Researcher: The site mixes greasy aromatic side chains with polar groups and acidic residues, so a binder has to cover the nonpolar parts without leaving buried charges or hydrogen-bonding groups unpaired. The target is a DUF6922 domain-containing protein from Marivirga, possibly just one domain of it, and the binder is a nanobody, numbered sequentially along its chain.

Target: MKSLLSKLSKHLFWDVEVEKINPDTHASFIIERVLKKGTLQDFNVLNQIFSSEQTISIVKNLKHLDPKTANFAHIYFDIPKNEMKCYTKNQSQVKHWIY

Starting nanobody: QVQLVESVGGLVQPGDSLRLSCAASGPGLWPNTVAWFRQVPGKEREFVSHIRISGRTYYADSVEGRFTISRDSAKRTVYLQMNTLAPEDTAAYYCAARLFPNDGLYSVSGYPSWGQGTLVTVSS

Structure prediction before any mutation:
Amino acid sequence: MKSLLSKLSKHLFWDVEVEKINPDTHASFIIERVLKKGTLQDFNVLNQIFSSEQTISIVKNLKHLDPKTANFAHIYFDIPKNEMKCYTKNQSQVKHWIY
Amino acid sequence: QVQLVESVGGLVQPGDSLRLSCAASGPGLWPNTVAWFRQVPGKEREFVSHIRISGRTYYADSVEGRFTISRDSAKRTVYLQMNTLAPEDTAAYYCAARLFPNDGLYSVSGYPSWGQGTLVTVSS
Repeated sequence: MKSLLSKLSKHLFWDVEVEKINPDTHASFIIERVLKKGTLQDFNVLNQIFSSEQTISIVKNLKHLDPKTANFAHIYFDIPKNEMKCYTKNQSQVKHWIY
Repeated sequence: QVQLVESVGGLVQPGDSLRLSCAASGPGLWPNTVAWFRQVPGKEREFVSHIRISGRTYYADSVEGRFTISRDSAKRTVYLQMNTLAPEDTAAYYCAARLFPNDGLYSVSGYPSWGQGTLVTVSS
């Protein structure tokens, strides 16, 4: 599993040492990076690290995705928008604080 | 595209069961959808069943309740369990896959990748 991580494009992890990434605890980080900036080959590696079930579960629970990435994930993984936290979760309500 | 290889079909009697498999190889992406189609000689290929990457399944009315599609992601294999077979089920069965969604989820045009087909004959 750690050797598989080293096959991912280096540009995905410019800010960390890949050797210190643990797939068990950093799955959301890895999956989000591949979704946002991964090549088709990076998806091929991702599929060897995580099952489709694990990936879909994690994608459902991502609180923040840019609109392009969210729509790709909605379509490719066949996940209804009402089951994705990035569409349904009001993570930051517009606050009408008057100071 | 993904390469697809169907299991060997067979000759069976009415009421028998048969299980087909479709093994996928290629670039390693999970197919967004894998489907089974069938073709009786002289007719167009018709949709039988599909399974989506989410695990959702759908069946043509003519096979619903008798056929079950399933997947083993670790083996990269999709199965079609065909129960209560009738002479009307005699056809060449084709596995088809798409890596990305497009128009035509239930039509031949929606699937870029196809297996070679396997013959299932239900004696009359």

Modeller: Every structure here is predicted, and every effect comes from comparing computed interfaces, not from measurement. Each variant carries substitutions in the nanobody and is compared with the baseline, the best design so far.

Researcher: What happens with R56K and L99D together? R56, in CDR2, forms a salt bridge with the target's D78, while L99, in CDR3, grazes the target's Y76.

Modeller: The variant ranks worse, so the baseline stays. There is no reliable pose to inspect. Lysine keeps the charge but may reach the carboxylate less well than arginine, or aspartate may sit poorly by an aromatic ring. Either could be responsible.

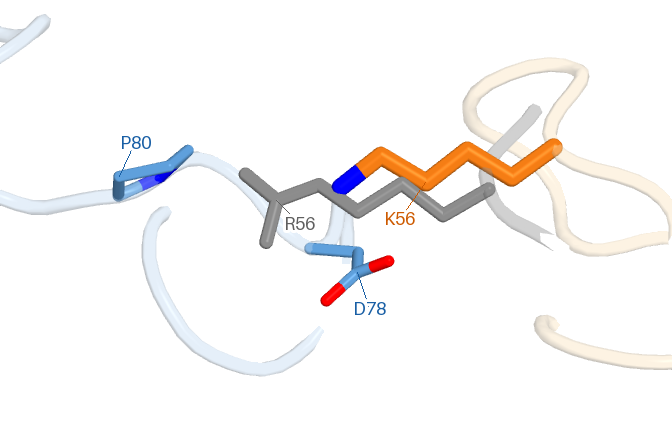
R56K beside target D78 and P80, with the old side chain gray, the new one orange and target residues blue. Throughout, dashed lines are the polar contacts of just the one model drawn; the text goes by what most predictions agree on, which may be fewer bonds.

Researcher: And N32V with P101D? N32, in CDR1, hydrogen-bonds to the backbone of target Y76, and P101, in CDR3, rests against target I75.

Modeller: Predicted affinity is lower, the placement is uncertain, and neither substitution is kept. Valine's side chain cannot make that hydrogen bond, and aspartate brings charge to a nonpolar contact, so both are plausible liabilities.

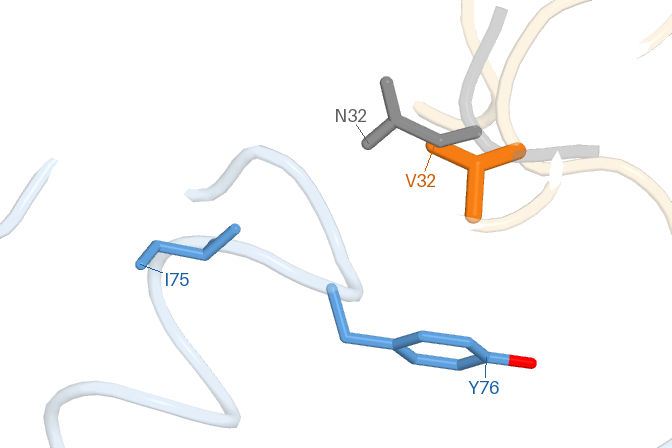
N32V with target I75 and Y76.

Researcher: How about P27H with I53W? P27, in CDR1, only brushes target N44, whereas I53, in CDR2, lies against target Y76 and F77.

Modeller: The pair is predicted to diminish binding and is dropped. No dependable pose emerges. Tryptophan may be too bulky beside those rings, though this variant cannot separate its effect from the histidine's.

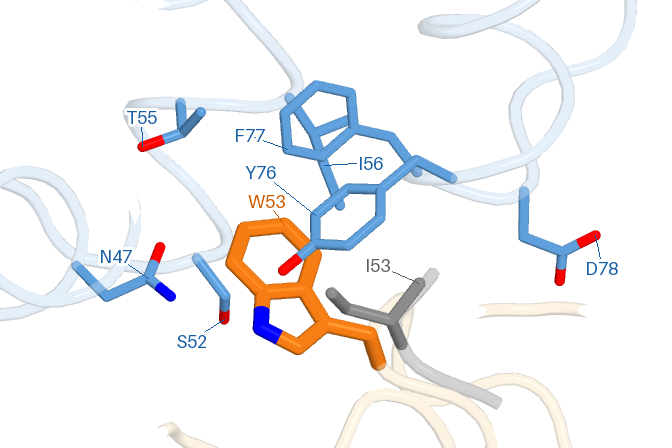
I53W among target N47, S52, T55, I56, Y76, F77 and D78.

Researcher: What does P27L do alone, given the proline's marginal contact with target N44?

Modeller: Predicted affinity is essentially unchanged, and the baseline keeps proline. The leucine makes no lasting contact with the target, which suggests that this position contributes little directly.

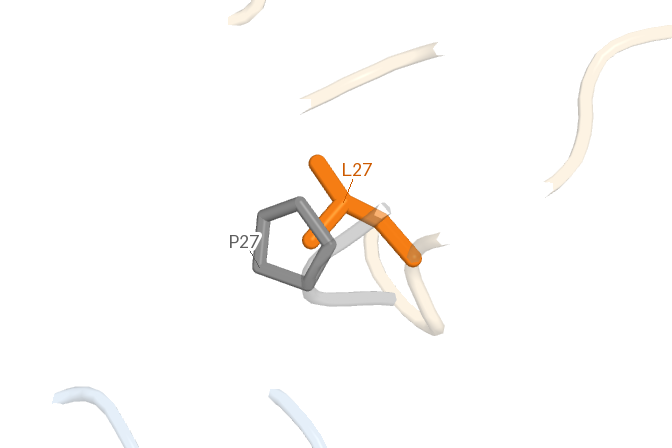
P27L, with no target residue near enough to draw.

Researcher: And I53W alone, replacing the isoleucine that meets target Y76 and F77?

Modeller: It ranks worse, again with no trustworthy pose, and isoleucine stays. The tryptophan is therefore enough to cause a predicted loss without P27H. The likely reason is shape: a broad, rigid indole may not fit where a compact aliphatic side chain does.

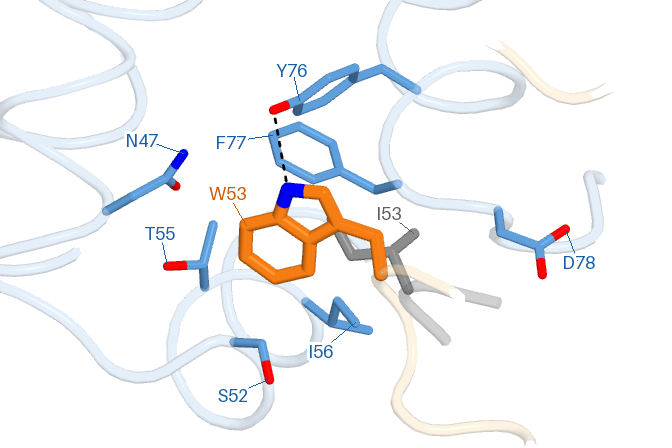
I53W as a single substitution, with target N47, S52, T55, I56, Y76, F77 and D78.

Researcher: What about R52K with F100T? R52, in CDR2, lies against target D78 and forms a salt bridge with it. F100, in CDR3, packs against target Y76.

Modeller: Together they are expected to reduce affinity, so both are discarded. The complex cannot be modelled with confidence. Threonine gives up an aromatic surface, and lysine lacks the flat guanidinium group that pairs so well with a carboxylate. Either loss might matter.

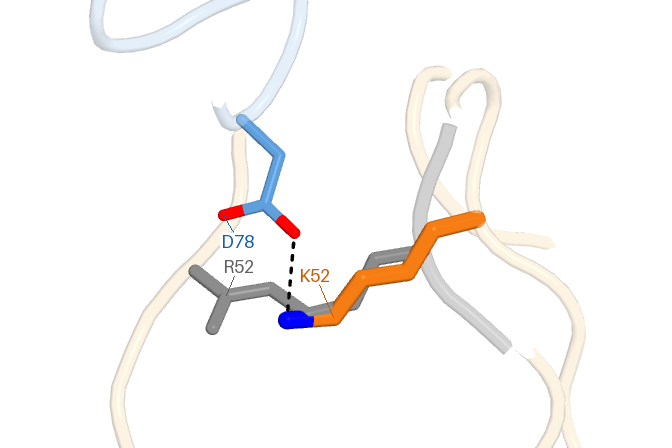
R52K next to target D78.

Researcher: How does L29R fare? That CDR1 leucine has hydrophobic contacts with target L40 and F43.

Modeller: It is predicted to boost binding and becomes the baseline. R29 now lies against target N47, although the binder's W30 loses a backbone hydrogen bond to target Y76. A long, flexible side chain with a polar tip may suit the surface around N47, but the contacts only partly explain the gain.

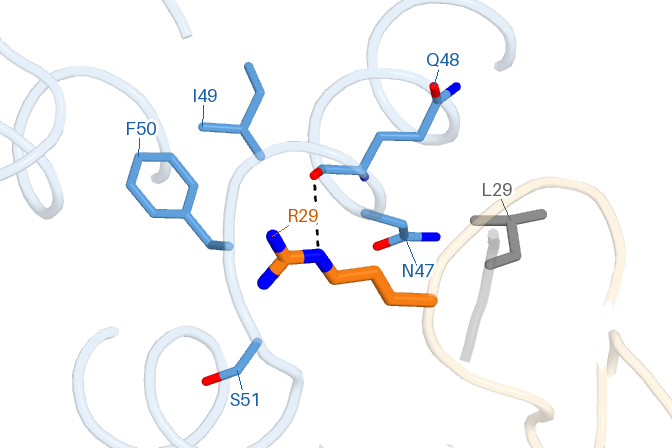
L29R near target N47, Q48, I49, F50 and S51, with the earlier binder overlaid on the variant's pose.

Researcher: What follows from I53D? In this baseline, I53 touches target S52 as well as Y76 and F77.

Modeller: Predicted affinity is much lower, with no credible pose, and the substitution is rejected. Aspartate would probably have to shed water against aromatic rings without a compensating partner, and the target's nearby D78 could repel it.

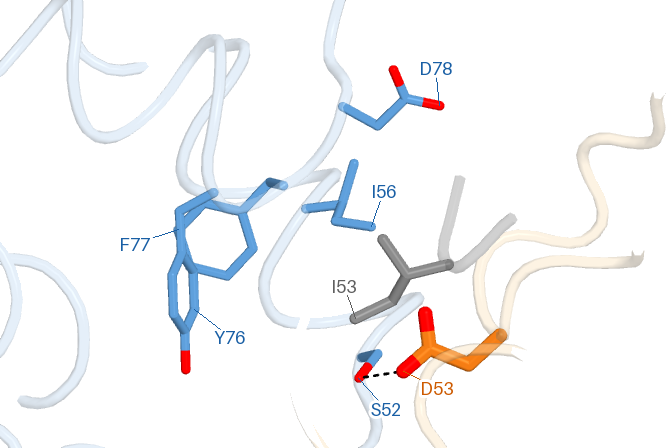
I53D with target S52, I56, Y76, F77 and D78.

Researcher: And N102S, at a CDR3 position with no consistent target contact?

Modeller: It ranks about level with the baseline and is not adopted. Serine finds no stable partner on the target either, so exchanging these small polar residues seems to leave the interface alone.

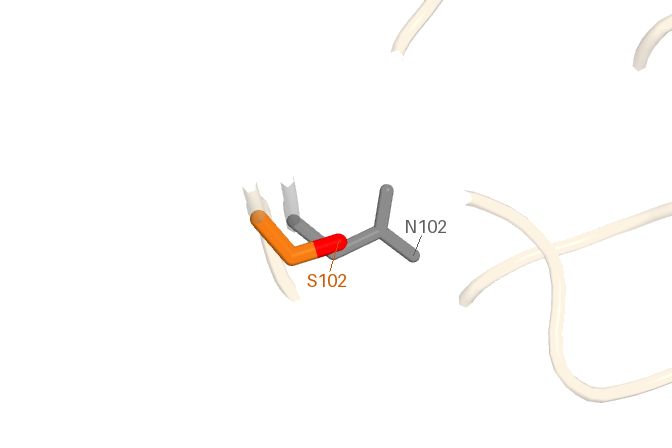
N102S, with no target residue within drawing range.

Researcher: What about W30L with P101T? W30, in CDR1, lightly touches target N47, F50, S51, S52 and Y76. P101 now rests on both I75 and Y76 of the target.

Modeller: This variant ranks far worse and is set aside, its pose unresolved. Leucine may be too small to span the tryptophan's many light contacts, while threonine gives up proline's rigid, nonpolar ring. Their separate contributions are unknown.

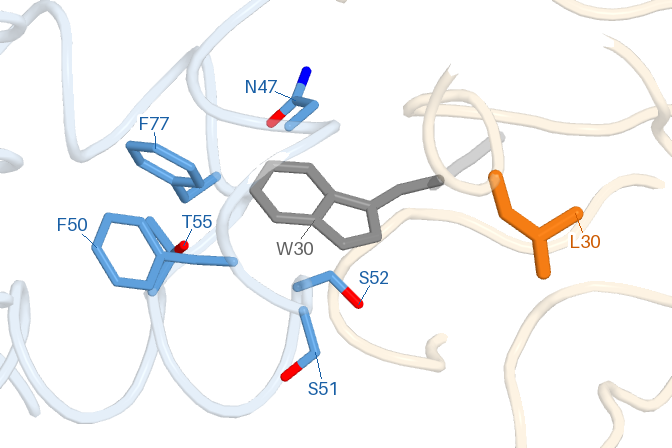
W30L amid target N47, F50, S51, S52, T55 and F77.

Researcher: What do P31I in CDR1 and T57I in CDR2 do together? Neither original residue keeps up a contact with the target.

Modeller: They are expected to enhance affinity, and both join L29R in the baseline. Neither isoleucine settles against the target. Instead, the binder's R29 gains hydrogen bonds through its backbone to target N47, and another to the backbone of target I49. Meanwhile, binder I53 loses contact with target Y76, and binder R56 loses a hydrogen bond to the backbone of target D78. The effect looks indirect. Removing proline might let CDR1 rearrange, but neither substitution can be credited alone.

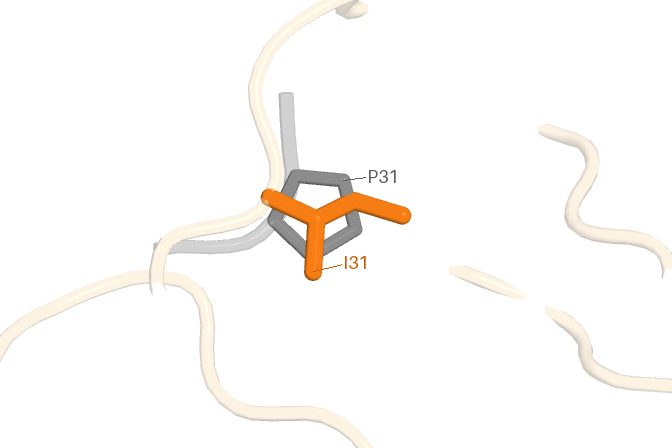
P31I, with no target residue close enough to appear.

Researcher: And R52Q with S54T? Both CDR2 residues press against target D78, R52 with a salt bridge and S54 with a hydrogen bond.

Modeller: The pair is predicted to diminish binding sharply, so the baseline holds. Q52 has no persistent target contact, and T54 touches target D78 and I79 without the hydrogen bond. The binder's R56 also loses its salt bridge to D78. New contacts, from binder N32 to target D78 and binder I53 to target I56, apparently cannot make up for dismantling that charged network.

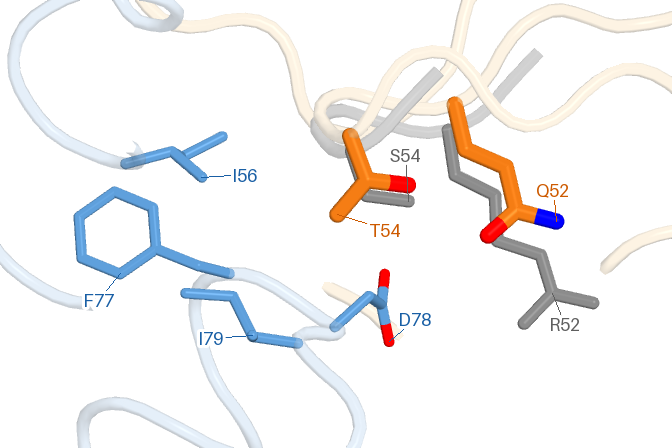
S54T and R52Q with target I56, F77, D78 and I79.

Researcher: What about P27V with R29I? P27 now just skims target Q48. R29 lies along target N47, Q48, I49 and F50, with hydrogen bonds to N47 and I49.

Modeller: Predicted affinity falls a long way, and neither is retained. V27 has no steady partner, and I29 packs against target N44 instead. The binder's G28 and W30 form new hydrogen bonds to target N47, but W30 loses its backbone bond to that residue and its contact with target F43. Losing arginine's reach and polar tip is a plausible cause, although valine may contribute.

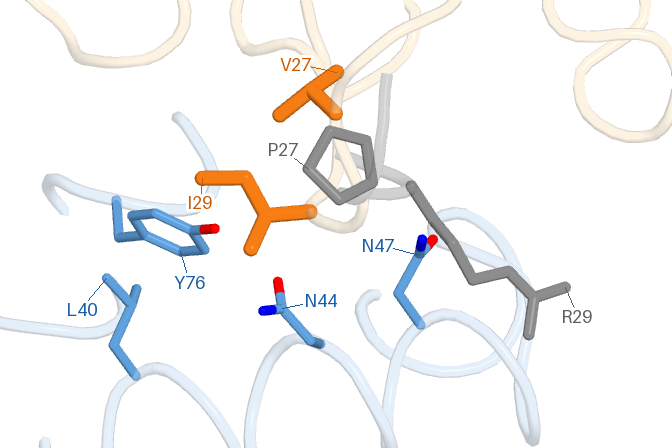
R29I and P27V with target L40, N44, N47 and Y76, the earlier binder overlaid on the variant's pose.

Researcher: How about R29D with R52G? That replaces the arginine along target N47 to F50 and the one paired with target D78.

Modeller: The variant ranks far worse and is not carried forward. D29 keeps the backbone hydrogen bonds to target N47 and adds a bond to the backbone of target S52, but it sits near the like-charged target E53. G52 makes no regular contact, while binder I53 regains target Y76. Repulsion and the missing salt bridge could each contribute.

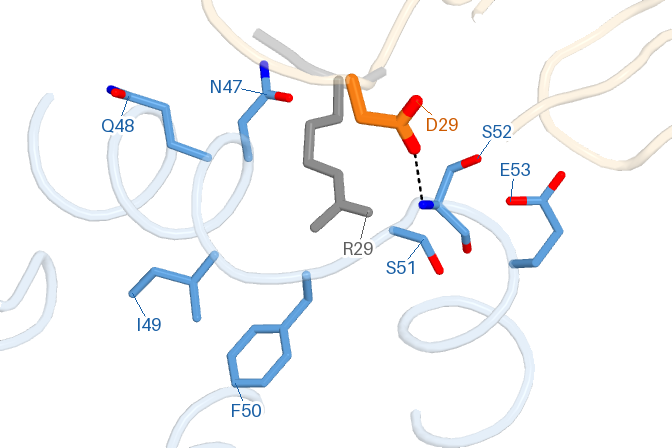
R29D beside target N47, Q48, I49, F50, S51, S52 and E53.

Researcher: And I53R? The baseline's isoleucine sits against target S52 and F77.

Modeller: It is expected to reduce affinity greatly and yields no convincing pose, so I53 remains. With tryptophan, aspartate and arginine each unfavorable alone, the position appears to need a compact, nonpolar side chain, despite the acidic target residues nearby.

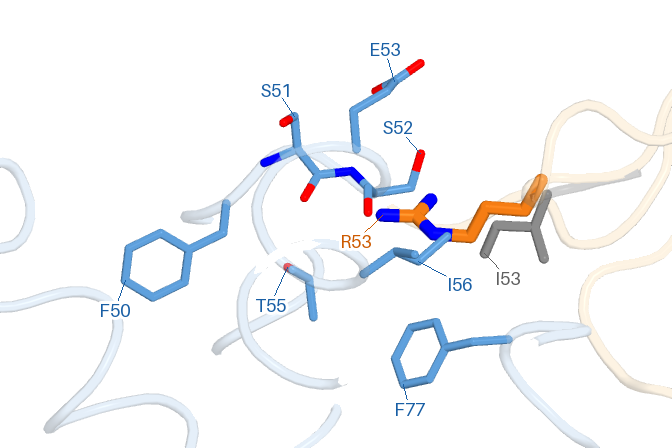
I53R with target F50, S51, S52, E53, T55, I56 and F77, the variant overlaid on the earlier design's pose.

Researcher: What about S54D with P101D? S54 hydrogen-bonds to target D78, and P101 covers target I75 and Y76.

Modeller: Predicted affinity is far lower, and the baseline stands. With the pose uncertain, I can only infer that D54 would face another carboxylate and D101 would put charge against a nonpolar patch.

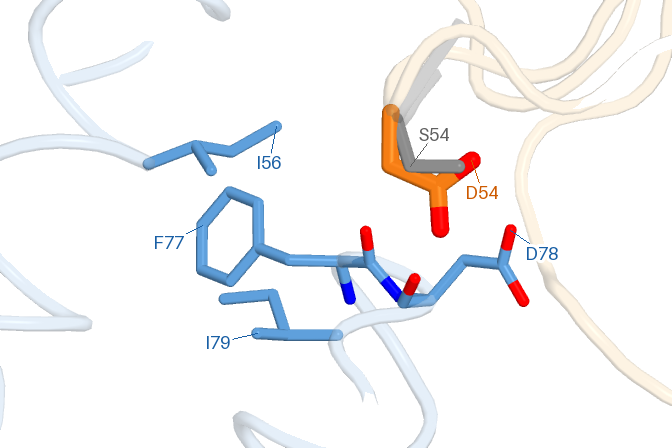
S54D with target I56, F77, D78 and I79, the variant overlaid on the earlier design's pose.

Researcher: Which design comes out best overall?

Modeller: The one carrying L29R, P31I and T57I. It ranks far better than the starting nanobody, though its predicted interface is only moderately confident.

Final nanobody: QVQLVESVGGLVQPGDSLRLSCAASGPGRWINTVAWFRQVPGKEREFVSHIRISGRIYYADSVEGRFTISRDSAKRTVYLQMNTLAPEDTAAYYCAARLFPNDGLYSVSGYPSWGQGTLVTVSS

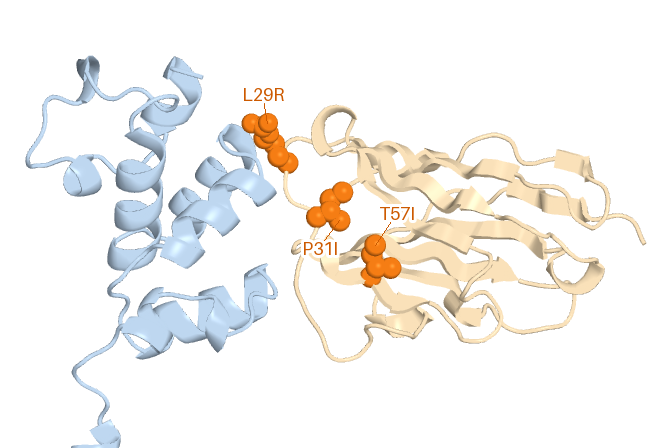
The whole final complex, with the target pale blue, the binder pale orange and side chains that differ from the start as orange spheres.

Researcher: So what does this target want from a binder?

Modeller: In CDR1, the predictions favor arginine at 29, running along target N47 to F50, and a large aromatic at 30, where tryptophan spans target residues including F43, L46, Y76 and F77. The binder's N32 adds a hydrogen bond to the target's backbone. Isoleucines at 31 and 57 are favored as a pair, apparently indirectly.

In CDR2, they favor a compact hydrophobic residue at 53 against target F77, and R52, S54 and R56 surrounding target D78 with positive charge and hydrogen bonds. Framework R71 and S73 engage target E53, though no variant tests them. In CDR3, F100 and P101 provide nonpolar cover for target Y76 and I75.

The predictions disfavor bulk or charge at 53. Less certainly, because the evidence comes from paired substitutions, they also argue against shrinking W30, placing polar residues at 100 or 101, removing the arginines around target D78, or bringing acidic side chains near target D78 and E53.